# Design review: a nanobody against a Vibrio helicase

The starting design is a nanobody modelled with its CDR3 loop lying along a strand of the target, a superfamily II DNA and RNA helicase from Vibrio (possibly a single domain of it). All structures and effects on binding described here are computed predictions, with no laboratory measurement behind them.

Target sequence: MFHLHTTNRLAVTHHHWAHQSESIKRLAGLSDQKQWILFTAECPRPSLDIFSSYNVNCGNMIHLKPSKTLCERAIVEKAIKSRNASAIVASNKISTFDQKVLSDLAAEYGCQVIFIEKGHMHYH

Starting nanobody: QVQLQESGGGLVQPGGSLRLSCAASGFTFSDHYMSWVRQAPGEGREWVSGINARGDNTDYADSVKGRFTIARDNVKNTLYLLMDSLKSDDTAVYYCAKGPPNFDGLFYYVLGSWGQGTQVTVSS

Here is the predicted structure of the unmutated complex.
Amino acid sequence: MFHLHTTNRLAVTHHHWAHQSESIKRLAGLSDQKQWILFTAECPRPSLDIFSSYNVNCGNMIHLKPSKTLCERAIVEKAIKSRNASAIVASNKISTFDQKVLSDLAAEYGCQVIFIEKGHMHYH
Amino acid sequence: QVQLQESGGGLVQPGGSLRLSCAASGFTFSDHYMSWVRQAPGEGREWVSGINARGDNTDYADSVKGRFTIARDNVKNTLYLLMDSLKSDDTAVYYCAKGPPNFDGLFYYVLGSWGQGTQVTVSS
């Protein structure tokens, strides 16, 4: 985790969220709902400066701490079934098969699941 | 309007104790996860402790475990942090944070719904 997420040196530091602009844009519309937006522990901590620059309403955003008992897939399923989230952002470590299963489940429960895009984020 | 008002901070010597309070209004307090976060000068925000809506499930950052106790009074709509054995490293502004309705069994950072904070200073 880089401590430089709050700086404007994006090109130098390769901020985790700089390469996720399409995912952040999707959250802007969802953040106007009264439900909350959940980020799994496996995600980088959301940068409020970056998310606000895309007009995301950050008032209902939470970032989970690691669970002692549940894997990321199980946490996403639990959050979907809670009906308390408009969006759930999860890592791409969840298999492609499970991503499809979770997306279908989210549609049934009226929420969106966003998996962090694989990108050209190279840690040098 | 959601309002969170922290109080109870002050100047204490190392080894001393303080009890922080957070008066909550504008929402159904007993339905929400609540947490304490702190921010020391020149540092990022640190999650300190969280408590579920019923008050029977709590967790603590390793840096405060065994010294701090989180509690809530759902009749008085008040969140507490009892701080014992205070160290200079505990010097920070302490914020109360309102989460969405409880996400049973999980703990998390709230990114955007904080109070104004109360200063705790530990110095000899």

Numbering runs sequentially along each chain and follows no antibody scheme. Binder Phe107, Tyr109 and Leu111 form backbone hydrogen bonds with target Lys65, His63 and Met61, respectively. Binder Pro100, Phe103, Leu106 and Tyr108 cover a largely nonpolar target surface that includes Trp36, Leu38, Ile62, Leu64 and Ile75. From the nanobody framework, Trp47 rests against target Lys65. Each variant is compared with the working design, meaning the best one so far.

## 1. Phe107→Trp

Binder Phe107, which pairs with the backbone of target Lys65, takes a larger aromatic ring. By the model, this variant is less likely to bind. Tryptophan keeps the hydrogen bond and lies against Lys65, but the nanobody shifts on the target, perhaps to accommodate the extra bulk. Phenylalanine stays.

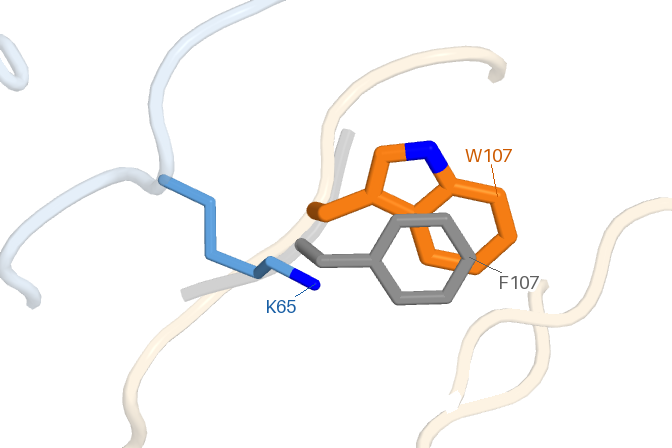
Phe107→Trp beside target Lys65, with the old side chain in gray, the new one in orange and the target in blue. In every panel, a dashed line is a polar contact in that particular model; a bond that most other predictions lack is treated as absent in the text.

## 2. Phe107→Tyr

Tyrosine adds a hydroxyl to the same binder ring opposite target Lys65. The model rates binding as less likely, and the substitution is dropped. The variant cannot be placed reliably, so there are no contacts to explain the result.

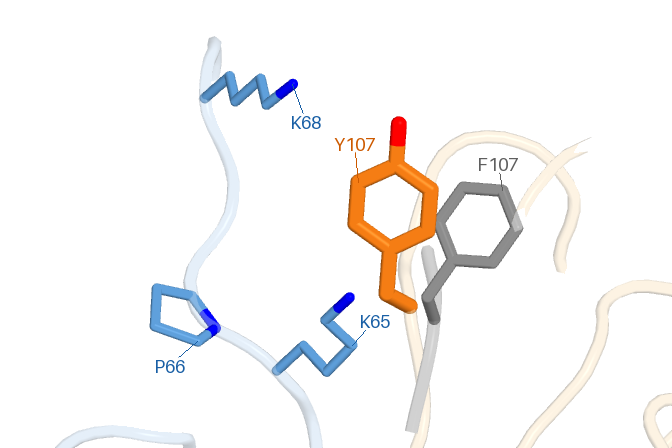
Phe107→Tyr with target Lys65, Pro66 and Lys68.

## 3. Gly112→Ala

Binder Gly112, which only grazes target Cys58, Gly59 and Met61, gains a methyl group. Binding is predicted to be less likely, and no dependable arrangement of the complex emerges. Glycine may allow a close approach or a backbone shape that alanine resists, and it is retained.

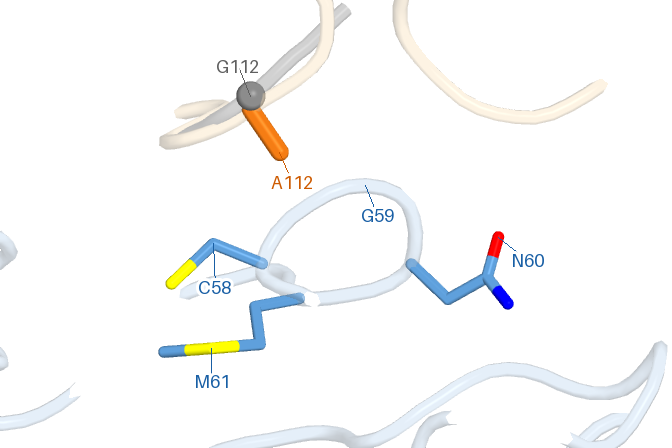
Gly112→Ala with target Cys58, Gly59, Asn60 and Met61.

## 4. Phe107→Arg

A long, positively charged side chain replaces binder Phe107, the backbone partner of target Lys65. The model finds this variant less likely to bind. Arginine keeps the pairing and presses against Lys65, bringing like charges together, which probably contributes to the decline. Elsewhere, binder Pro101 gains contact with target Asn84, while binder Tyr109 loses its packing against target His63. The starting sequence remains the working design.

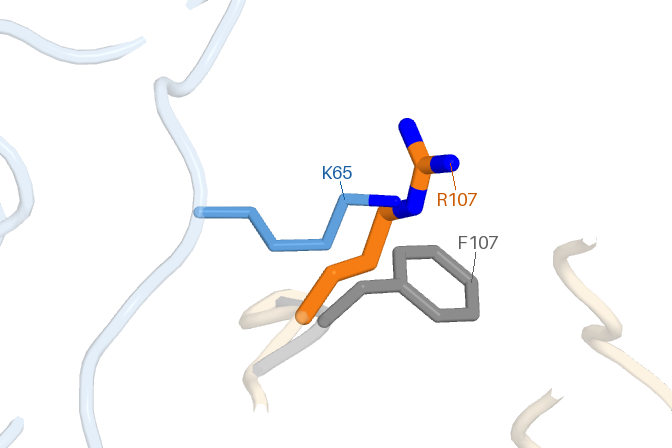
Phe107→Arg next to target Lys65.

## 5. Tyr109→Glu

Binder Tyr109 pairs with the backbone of target His63 and leans on His63 and Lys65. With glutamate in its place, the nanobody is more likely to bind, by the model. The backbone hydrogen bond persists, and the ring's packing gives way to a salt bridge with target Arg45. An acid plausibly suits this basic part of the target better than an aromatic ring does. Glu109 enters the working design.

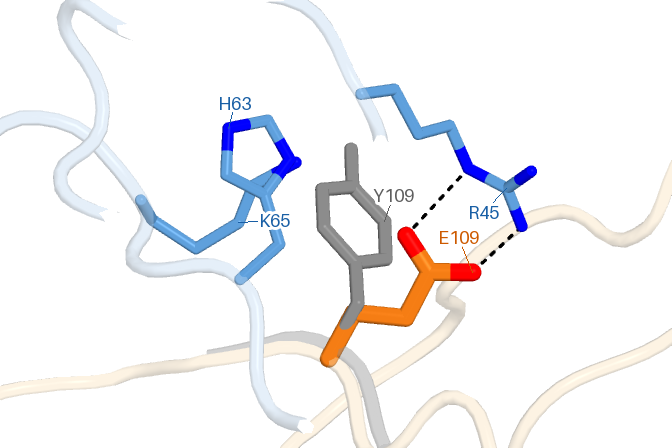
Tyr109→Glu with target Arg45, His63 and Lys65.

## 6. Val110→Ile

Binder Val110, resting against target Ile62, grows by one carbon. The predicted likelihood of binding is about the same. Despite its size, isoleucine only brushes target Met61 and Ile62, which suggests that the added carbon finds no pocket to fill. Valine is kept.

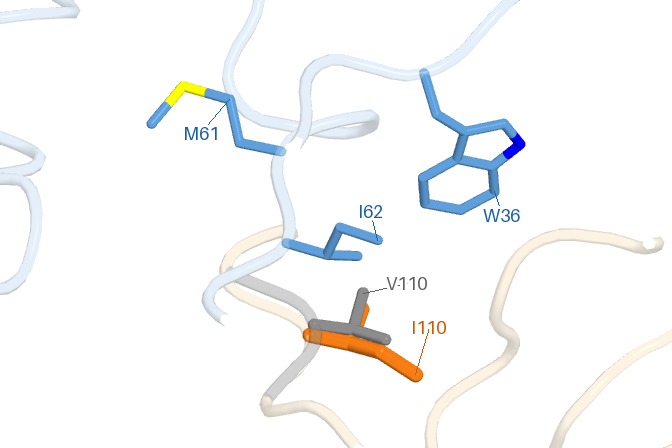
Val110→Ile with target Trp36, Met61 and Ile62.

## 7. Leu106→Asp

Aspartate replaces binder Leu106, which nestles among target Leu64, Ile75 and Lys78. In the model, binding becomes far less likely, and the nanobody's position is uncertain. The probable cause is that a short, charged side chain gives up hydrophobic packing and is costly to bury, even with a lysine nearby. Leu106 stays.

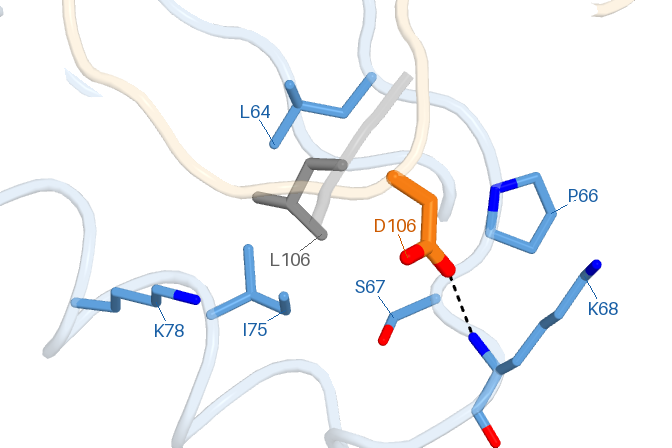
Leu106→Asp with target residues including Leu64, Ile75 and Lys78.

## 8. Asn102→Gly

Binder Asn102, in marginal contact with target Ser82 and Asn84, loses its side chain. The resulting variant is more likely to bind, according to the model. Glycine itself hardly meets Asn84, but neighboring binder Pro101 now hydrogen-bonds to that residue through its backbone. Glycine's flexibility may let the loop settle into this position. Gly102 is carried forward with Glu109.

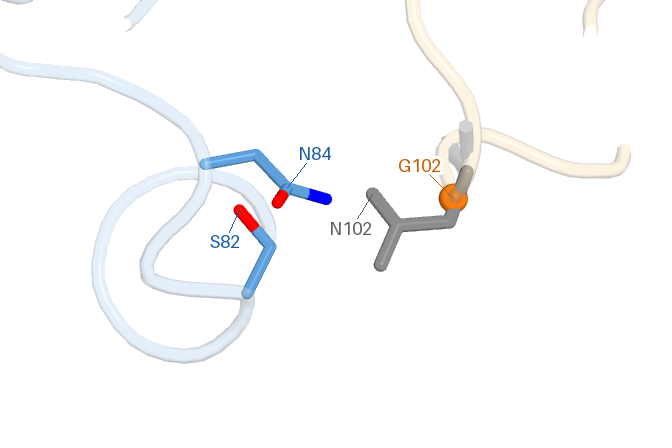
Asn102→Gly near target Ser82 and Asn84.

## 9. Phe103→Leu

In the working design, binder Phe103 touches target Leu38, Ile62, Ala79, Ser82 and Asn84. Substituting leucine makes predicted binding more likely. Leucine keeps to Leu38 and Ala79, while binder Pro101 gains packing against target Asn84, and binder Val110 and Leu111 against target Ile62. A smaller hydrophobic group seems to let the rest of the loop sit closer. Leu103 joins the working design.

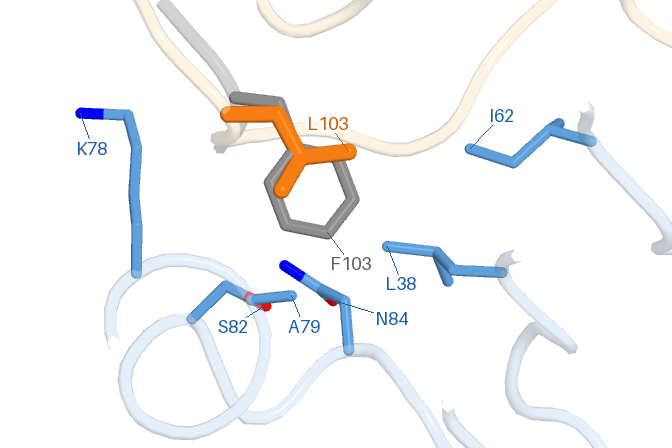
Phe103→Leu with target Leu38, Ile62, Lys78, Ala79, Ser82 and Asn84.

## 10. Phe107→Leu

Binder Phe107, which now lies against target Lys65 as well as pairing with its backbone, becomes leucine. The model judges this variant far less likely to bind, and it is set aside. Leucine keeps both interactions, so the contacts do not account for the drop. Hydrophobic character alone appears insufficient here.

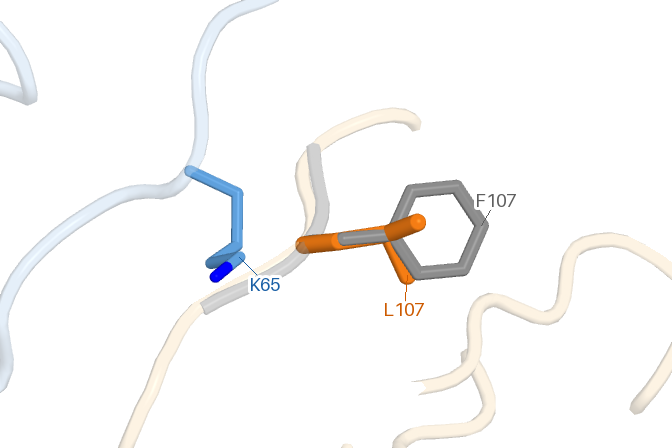
Phe107→Leu beside target Lys65.

## 11. Phe107→Asn

A small polar amide replaces the same binder ring at target Lys65. Binding is far less likely in the prediction. The hydrogen bond and packing again survive, leaving the cause unclear, though the ring's broad face may matter. The working design keeps Phe107.

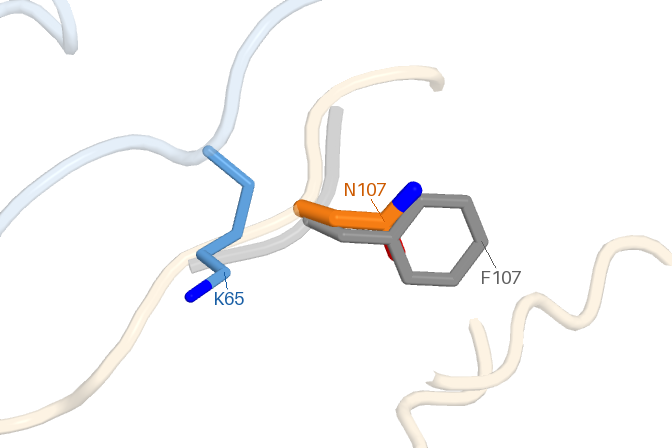
Phe107→Asn beside target Lys65.

## 12. Val110→Pro

Proline, which restricts the backbone, replaces binder Val110 against target Ile62. By the model, the variant is about as likely to bind as the working design. Proline makes only glancing contact with target Met61 and Ile62. Together with the isoleucine result, this suggests that valine's packing contributes little. The substitution is not adopted.

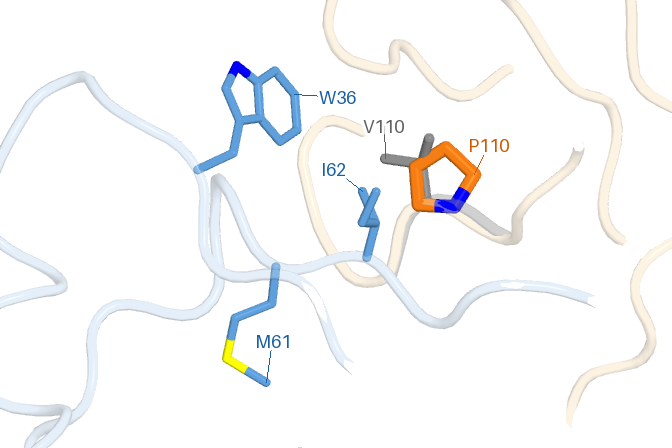
Val110→Pro with target Trp36, Met61 and Ile62.

## 13. Leu111→Asp

Binder Leu111 fits against target Pro46, Met61, Ile62 and His63 and pairs with the Met61 backbone. Changing it to aspartate leaves the nanobody far less likely to bind, by the model, with no trustworthy placement. A charge on this mostly nonpolar patch probably removes an anchor for the paired strand. Leucine is retained.

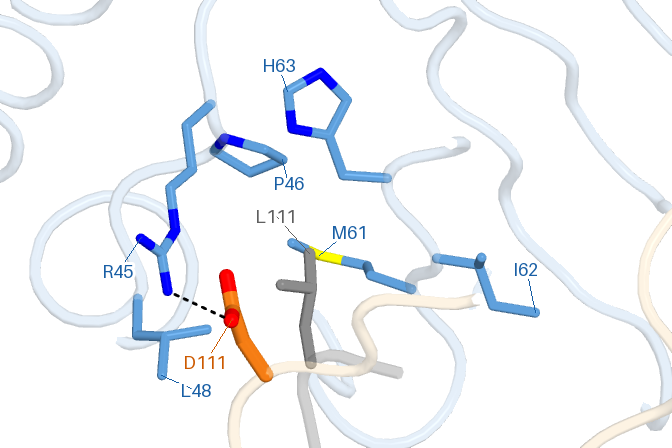
Leu111→Asp with target Arg45, Pro46, Leu48, Met61, Ile62 and His63.

## 14. Glu109→Ser

Serine replaces binder Glu109, which forms a salt bridge with target Arg45 and pairs with the backbone of target His63. The model makes binding far less likely. The backbone bond remains, but the salt bridge disappears and binder Leu106 loses its packing against target Ile75. As in the comparison with tyrosine, the charge pair appears to be what makes glutamate valuable. Glu109 stays.

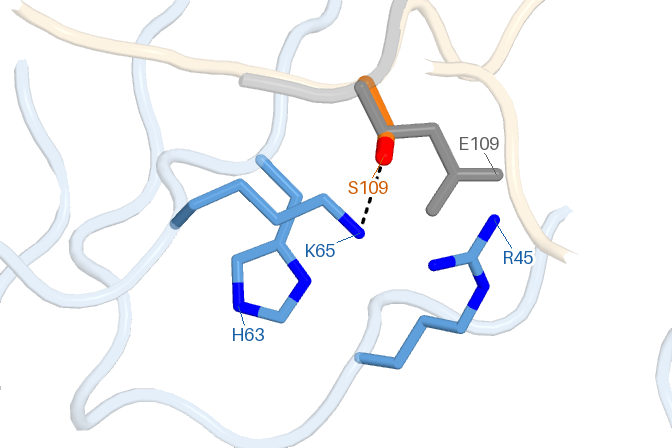
Glu109→Ser with target Arg45, His63 and Lys65.

## 15. Phe107→Val

Short, branched valine takes the place of binder Phe107 against target Lys65. This variant is predicted to be far less likely to bind and is dropped. Backbone pairing and packing both persist and offer no explanation. Taken together, the substitutions here suggest a preference for phenylalanine's particular size and flat, nonpolar shape, possibly because it helps to shape the loop.

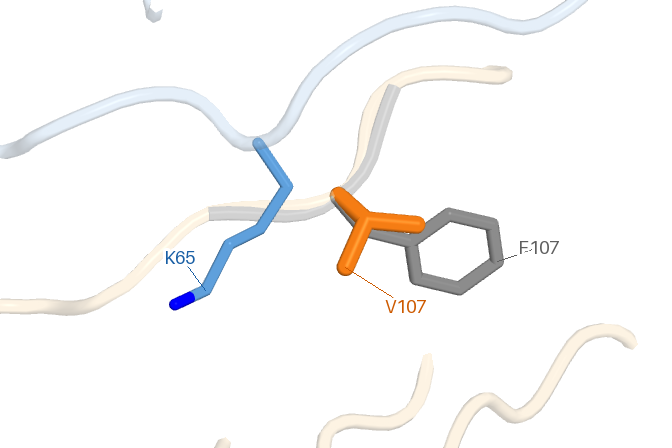
Phe107→Val beside target Lys65.

## The resulting design and the target's preferences

The best design overall carries Asn102→Gly/Phe103→Leu/Tyr109→Glu. By the model, it is far more likely to bind than the starting design, and its interface is predicted with confidence.

Final nanobody: QVQLQESGGGLVQPGGSLRLSCAASGFTFSDHYMSWVRQAPGEGREWVSGINARGDNTDYADSVKGRFTIARDNVKNTLYLLMDSLKSDDTAVYYCAKGPPGLDGLFYEVLGSWGQGTQVTVSS

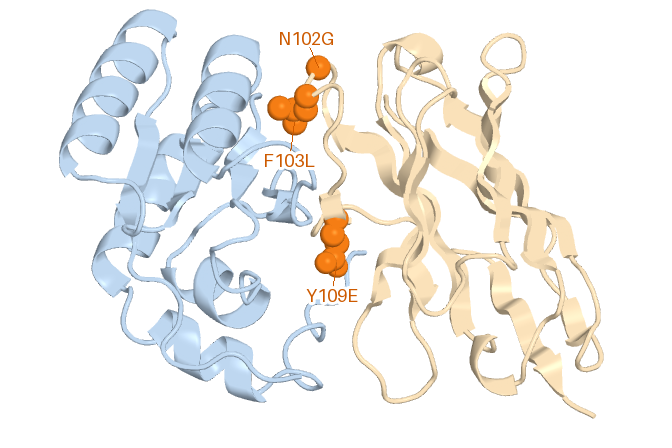
The whole final complex, with the target in pale blue, the binder in pale orange and the side chains that differ from the start as orange spheres.

The predictions favor a CDR3 whose backbone at positions 107, 109 and 111 pairs with target Lys65, His63 and Met61, supported by hydrophobic side chains. Binder Leu106 covers target Leu64 and Ile75, and binder Leu111 covers the patch around target Pro46 and Met61. Binder Trp47, Pro100, Asp104 and Tyr108 also contact the target, but no variant tests them.

The model prefers glutamate at binder position 109, within reach of target Arg45, along with glycine over asparagine at 102 and leucine over phenylalanine at 103. Position 110 accepts valine, isoleucine or proline about equally. The predictions argue against aspartate at 106 or 111, loss of the acid at 109 and alanine in place of Gly112. At 107 they favor keeping phenylalanine over every alternative tried, whether aromatic, aliphatic, polar or positively charged.